Fitting a minibinder to a ribosomal protein

How can a small helical protein grip a surface where charges, polar amides and greasy side chains lie close together? Covering a nonpolar patch can favor binding, but every polar group buried along with it gives up water and needs a new partner. That is the problem posed by our target, a ribosomal L7Ae/L30e/S12e/Gadd45 family protein from Veillonella.

Target sequence: MNEDKILNLLGLAQRAGKVISGDFIVEKAIKRKEPKLVLLAGDCAANNEKKYTQLAETHQIPFHSIANKEALGTAIGKEVRVVVAVLDDGFAKAILKEIDR

Starting binder: SDEERLKRYKKEFKKLYDYKIRSKEIAIILKYFKKLLKQAEKLIKSGKGMSEDLKEEAHFLRFDIKDVIEALRAKLAAQ

Predicted structure:
Amino acid sequence: MNEDKILNLLGLAQRAGKVISGDFIVEKAIKRKEPKLVLLAGDCAANNEKKYTQLAETHQIPFHSIANKEALGTAIGKEVRVVVAVLDDGFAKAILKEIDR
Amino acid sequence: SDEERLKRYKKEFKKLYDYKIRSKEIAIILKYFKKLLKQAEKLIKSGKGMSEDLKEEAHFLRFDIKDVIEALRAKLAAQ
């Protein structure tokens, strides 16, 4: 796994308008099965880890825990973020390829 | 309690966020989000007994509100 490359791809996806973030927004999108990939910060609180693990499993959306809250926020030009979702299949596949290395 | 306040603020956020804003209502709805932001920030400052989970949830709410405020300010400026 190359976290720097994953975070760079996430930044590109955000600039292309293909990323959403935030607790309410991502949860709503997962329930609609809109995300192609959900990324969770590796240092998130236990309740948030449980919430998003269950949501992603229930709605059959690929998800991975990566980096940390500060790194995720910085990658998309925002403050601290615990969860981000990639809406585009192409960006999601590119990121998943780097996660699987 | 702090947990009850946080639940109430999250419900208010969901109501405001789900409201279908007409262009003439942007300034009014922005004022409601700004009021909610102040409530969330006050809760964070005064909630010294909150668990780490509750603190993270409160900060999540603060970030969500700030993002909506930024988006609404941009829409208002474009009018």

All structures and changes in binding described here come from computation, and none was measured at the bench. The site includes the target's nonpolar F24, V80 and V82, the amides N47 and N48, acidic D23 and E79, and basic K69 and R81. Our 79-residue starting binder has no reliably predicted placement on the target. Every substitution is in the binder, and each mutant is compared with the running best.

Problem. What does E57D, which shortens an acidic side chain in helix 3 by one carbon, do to the starting design?

Solution. The mutant ranks far better and becomes the running best. The binder now settles into a defined position, with its D57 hydrogen bonded to target N48. The shorter, less flexible aspartate plausibly holds its carboxylate at a suitable distance from that amide.

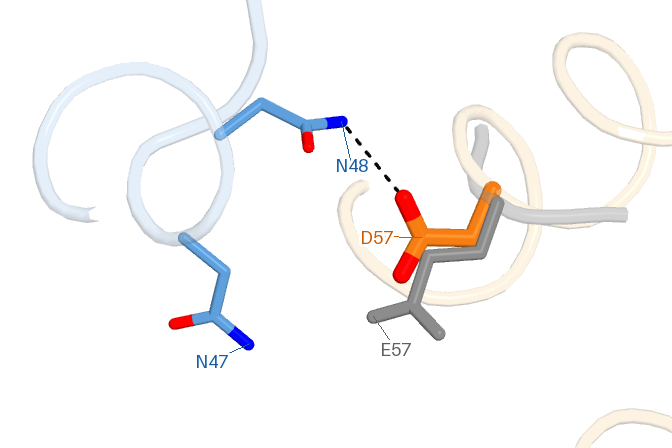
E57D near target N47 and N48, with the old side chain in gray, the new one in orange and target residues in blue. These views use one predicted model apiece and draw its polar contacts as dashes; a bond that most other predictions lack is treated as absent in the text.

Problem. What follows from E56F/E70D, both in helix 3?

Solution. The predicted effect is strongly negative, and the binder can no longer be placed reliably. Its E56 had rested against target C44, A45 and V82, hydrogen bonded to the A45 backbone and to N48, and formed a salt bridge with K69. Phenylalanine can supply none of those polar interactions. Binder E70 only grazed target K78, so position 56 is the likelier cause, though the pair does not prove it.

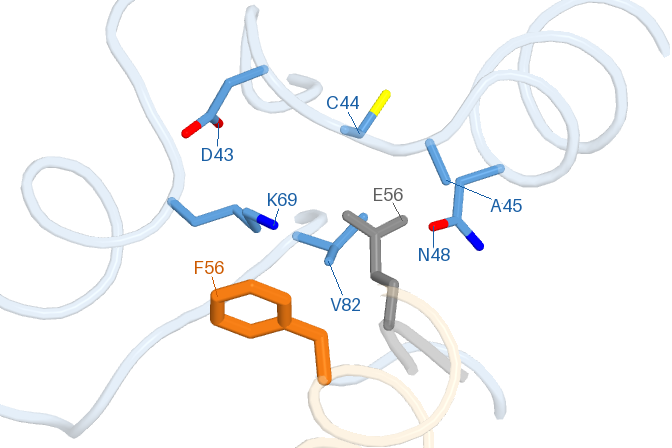
E56F among target C44, A45, N48, K69 and V82.

Problem. Tyrosine adds a hydroxyl to the aromatic ring. How does E56Y fare alone?

Solution. It ranks far worse, again without a dependable binding position. A hydroxyl can hydrogen bond, but this one sits on a bulky ring and has no charge to offer target K69. The result suggests that the pocket around target A45 and N48 suits the slim, charged glutamate.

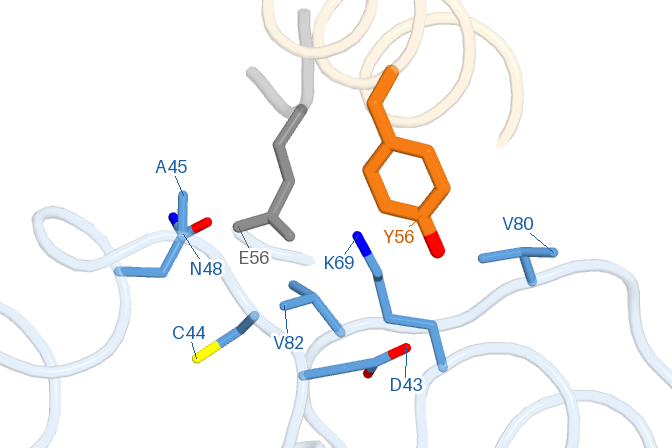
E56Y beside target A45, N48, K69 and V82.

Problem. What about E56I/F63Y, a branched hydrocarbon at one helix 3 position and an added hydroxyl at another?

Solution. This mutant underperforms badly in silico, and its placement is uncertain. Isoleucine removes the carboxylate that engaged target A45, N48 and K69, while tyrosine alters a ring that lay against target E79 and V80. Losing binder E56 could be explanation enough, so we cannot judge F63Y separately.

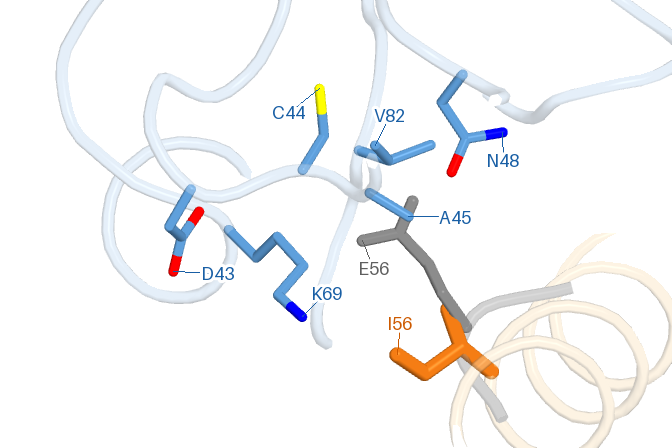
E56I with target C44, A45, N48, K69 and V82.

Problem. What happens when D53N/F60N puts two asparagines into helix 3?

Solution. Predicted affinity is much higher, and this becomes the running best. Binder D53 had hydrogen bonded to the backbone of target A46 and N47; N53 keeps the bond to N47 and still nestles against it. Binder F60 had touched target G22, D23, N48, V82 and V83, whereas N60 touches only D23 and V82. Binder D64 also loses its packing against target G22 and D23.

A design can therefore rank better with less contact. Perhaps the ring crowded a partly polar surface, or removing a charge helps near the target's acidic groups. Neither substitution is tested alone, so the credit belongs to the pair.

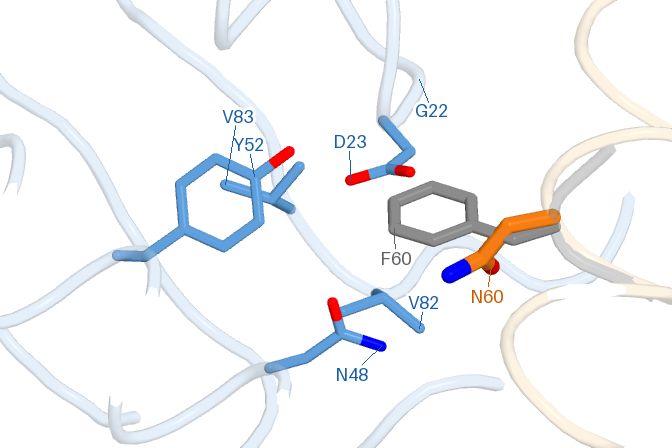
F60N near target G22, D23, N48, V82 and V83.

Problem. Binder Y32, in helix 2, makes no consistent contact with the target. What does Y32K do?

Solution. It is predicted to be strongly deleterious. The new lysine merely brushes target E27, but the interface rearranges. Binder F13, K14 and Y17 in helix 1 all leave target F24, binder E25 and I29 move against it, and E25 pairs with target K28. The tyrosine may support the binder's shape or orientation from outside the interface.

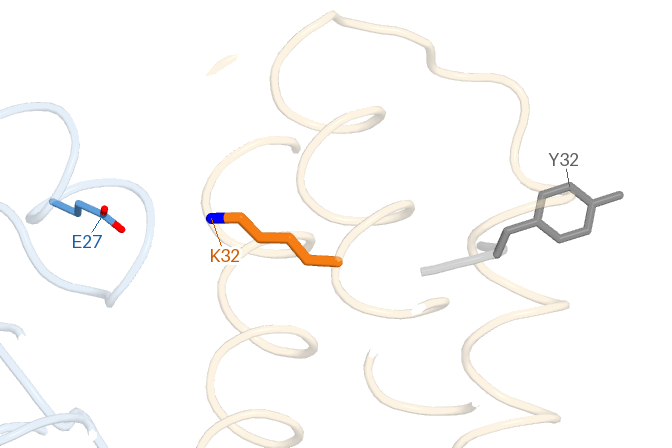
Y32K near target E27, with the old binder laid onto the new pose.

Problem. How does Y17V/N53L/E56T, spanning helices 1 and 3, compare?

Solution. It ranks far worse, with no trustworthy placement. Valine replaces a ring that lay against target F24 and I25, leucine removes the amide that bonded to the backbone of target N47, and threonine lacks the reach and charge of binder E56. Any of these could hurt, and their effects cannot be separated.

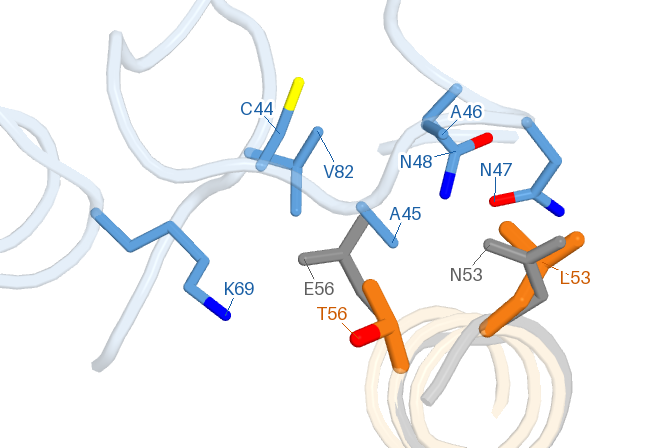
E56T and N53L near target A45, A46, N47, N48 and K69, with the mutant laid onto the earlier design's pose.

Problem. E56S/D57E keeps one acid across these neighboring positions. What is the result?

Solution. Predicted affinity is much lower. Binder S56 still hydrogen bonds to target N48, but the packing, the backbone bond to target A45 and the salt bridge with K69 are gone. Binder E57 bonds to target N47, whereas D57 bonded to N48 and lay near the like charge of D23. Binder N60 gains a bond to target N48 and slips off V82. The placement of each carboxylate seems to matter, even when net charge is unchanged.

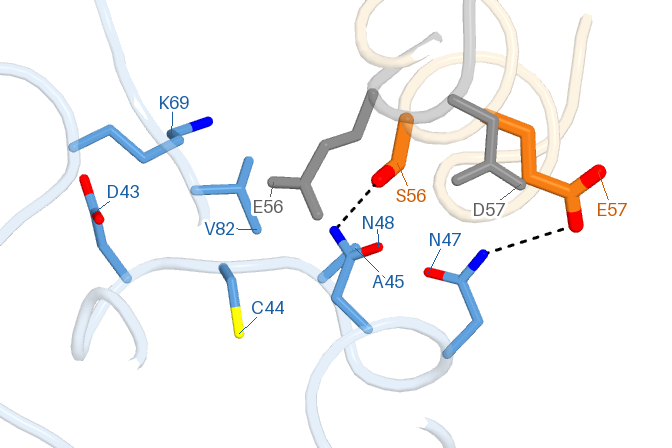
E56S and D57E with target A45, N47, N48, K69 and V82.

Problem. What comes of E25D/Q39K/S46D, with the first substitution in a loop and the others in helix 2?

Solution. The mutant clearly outperforms the running best in silico and takes its place. None of these positions touches the target consistently, before or after, so the contacts do not explain the gain. An effect on the binder's fold or charge distribution is possible.

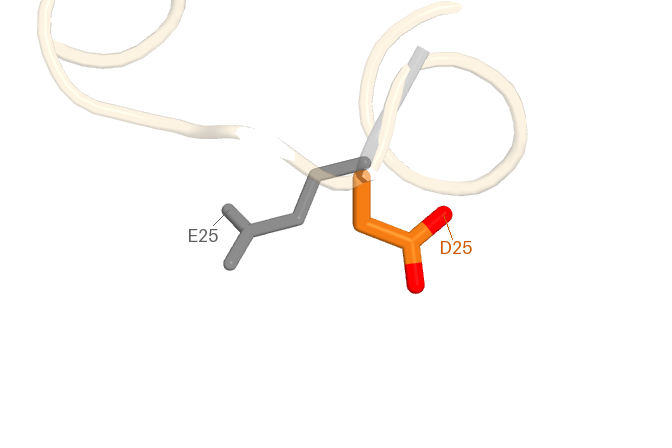
E25D, with no target residue close enough to be drawn.

Problem. What does F63L, trading a helix 3 ring for a smaller nonpolar side chain, change?

Solution. It is predicted to be neutral and is not kept. Binder F63 lay against target E79 and V80; leucine retains only E79, while binder R62 gains a salt bridge with that same glutamate. The ring appears dispensable.

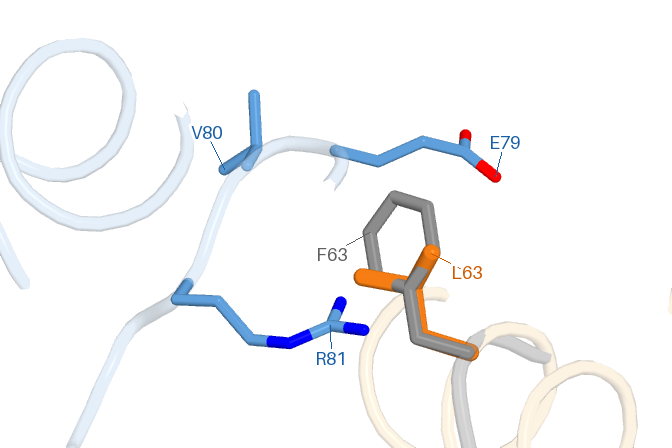
F63L beside target E79, V80 and R81.

Problem. And if that substitution is joined by one in helix 1, giving R8A/F63L?

Solution. The ranking is essentially unchanged, and the running best stays. Leucine again touches target E79 and lets go of V80. Neither arginine nor alanine at binder position 8 engages the target steadily, which fits the lack of an effect.

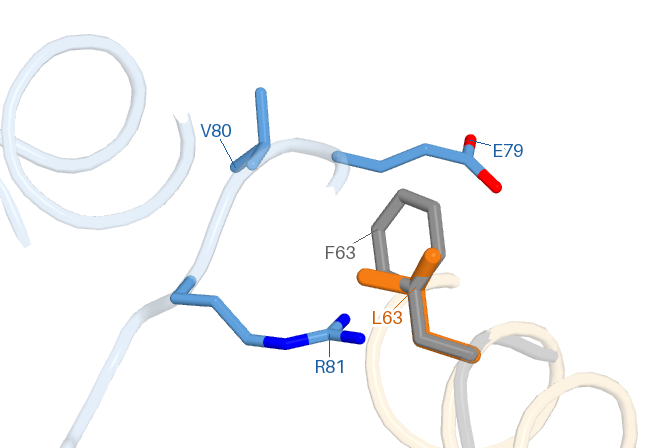
F63L, from R8A/F63L, with target E79, V80 and R81.

Problem. What does the longer, uncharged amide of D57Q do?

Solution. Its predicted effect is strongly negative. In the running best, binder D57 hydrogen bonds to both target N47 and N48, whereas glutamine only skims N47. A new bond from binder N53 to the backbone of target A46 does not compensate. Length, charge or both could be responsible.

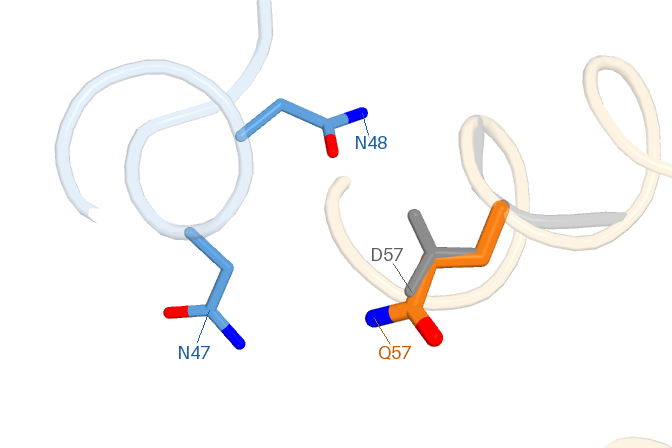
D57Q next to target N47 and N48.

Problem. K14M/D57E lengthens residue 57 while keeping its charge, and also alters helix 1. How does it rank?

Solution. It ranks plainly worse. Methionine lies against target F24 just as lysine did, but binder E57 loses the bonds to target N47 and N48, and binder N60 leaves target V82. K14M may contribute, yet together with E57D and D57Q this points to a preference for aspartate's short reach.

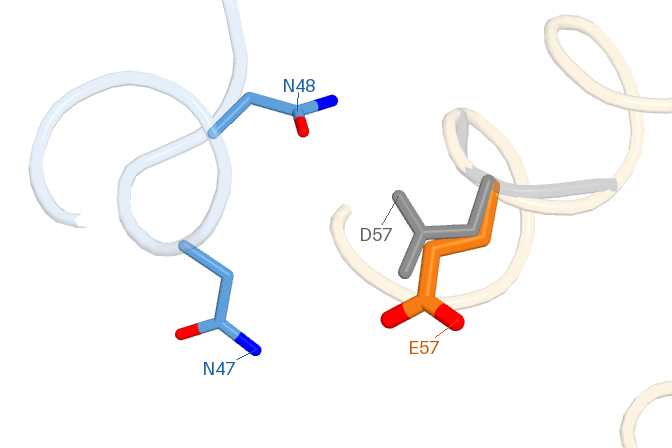
D57E next to target N47 and N48.

Problem. What should we expect from I28G/F63L, which includes a glycine in helix 2?

Solution. Predicted affinity is about the same, so nothing is carried forward. Binder position 28 has no steady target contact in either form. Leucine here touches both target E79 and V80, and binder R62 pairs with E79. Glycine often destabilizes helices, but no such cost shows in this ranking.

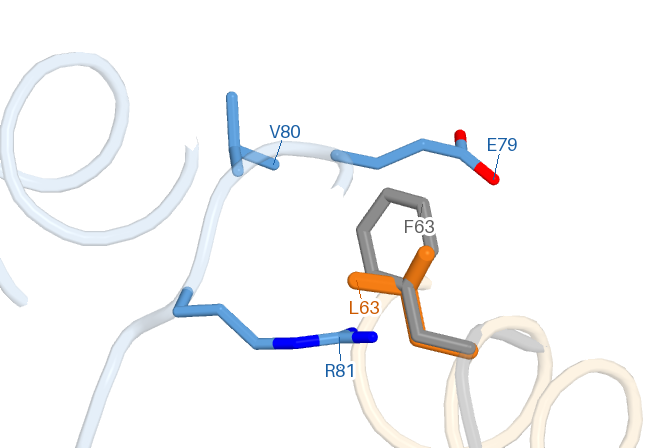
F63L, from I28G/F63L, with target E79, V80 and R81.

Problem. How does the interface respond to the positive charge of F63R?

Solution. The predicted effect is negligible, and the running best stands. Arginine keeps the contacts with target E79 and V80 and hydrogen bonds to the V80 backbone, but approaches the like charge of target R81. Binder R62 pairs with target E79, and binder N53 bonds to the backbone of target A46, while binder N60 leaves target V82. Gains and losses may cancel.

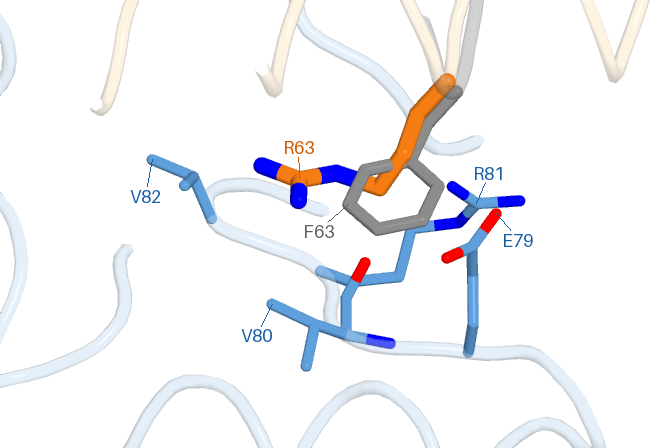
F63R among target E79, V80, R81 and V82.

Problem. E56Q preserves glutamate's size while removing its charge. What happens?

Solution. The mutant underperforms by a wide margin in silico. Glutamine still touches target A45, but the salt bridge with K69 becomes an ordinary hydrogen bond, and the bonds to the A45 backbone and N48 vanish, along with packing on C44 and V82. Binder D57 also releases target N48, which binder N60 picks up. Since the shape hardly changes, this is our clearest evidence that the carboxylate itself matters.

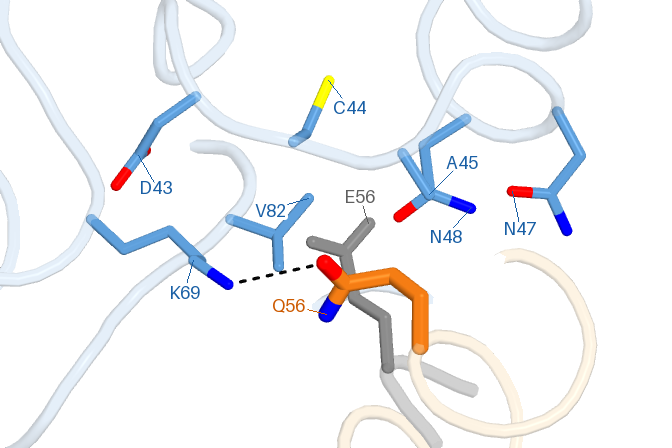
E56Q with target C44, A45, N48, K69 and V82.

Problem. What does the branched side chain of F63I do?

Solution. It is predicted to be neutral and is not adopted. Isoleucine contacts target R81 in place of E79 and V80, and binder R62 again pairs with target E79. Position 63 seems to accommodate quite different shapes.

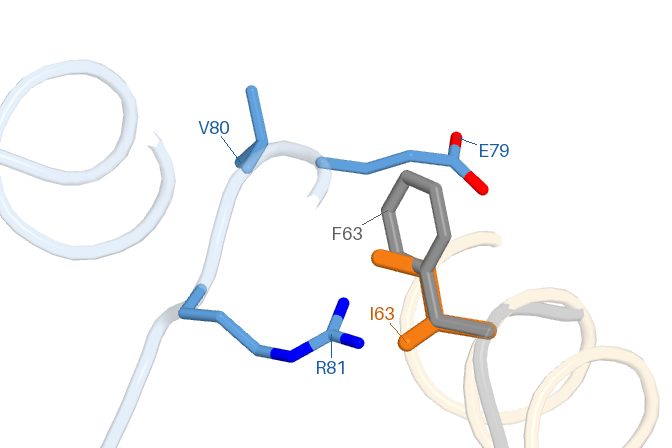
F63I beside target E79, V80 and R81.

The overall best design carries E25D/Q39K/S46D/D53N/E57D/F60N. It ranks far better than the start, and its interface is predicted with confidence.

Final binder: SDEERLKRYKKEFKKLYDYKIRSKDIAIILKYFKKLLKKAEKLIKDGKGMSENLKEDAHNLRFDIKDVIEALRAKLAAQ

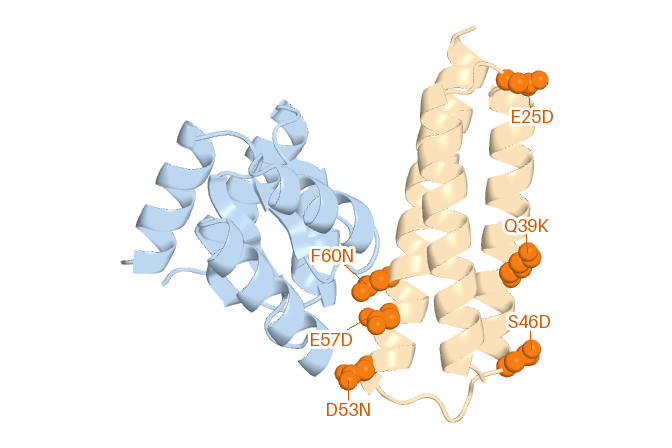
The final complex, with the target in pale blue, the binder in pale orange and side chains that differ from the start as orange spheres.

What, then, does this target want from a binder? The predictions favor a polar core on helix 3. Glutamate at binder position 56 reaches target K69, N48 and the A45 backbone, and aspartate at 57 engages target N47 and N48. Asparagines at 53 and 60, favored as a pair, meet target N47 and target D23 and V82, respectively.

Around that core, binder F13, K14 and Y17 cover target F24, with Y17 also touching K28. Binder D64 bonds to the backbone of target D23 and F24, while binder K66 and D67 pair with target E79 and R81. These contacts are modelled, but their individual worth is untested. Binder position 63 is permissive, accepting phenylalanine, leucine, isoleucine or arginine.

The predictions argue against removing the carboxylate at binder position 56, lengthening the side chain at 57, or replacing Y32 with lysine. Above all, they favor acids of the right length facing the target's amides and K69.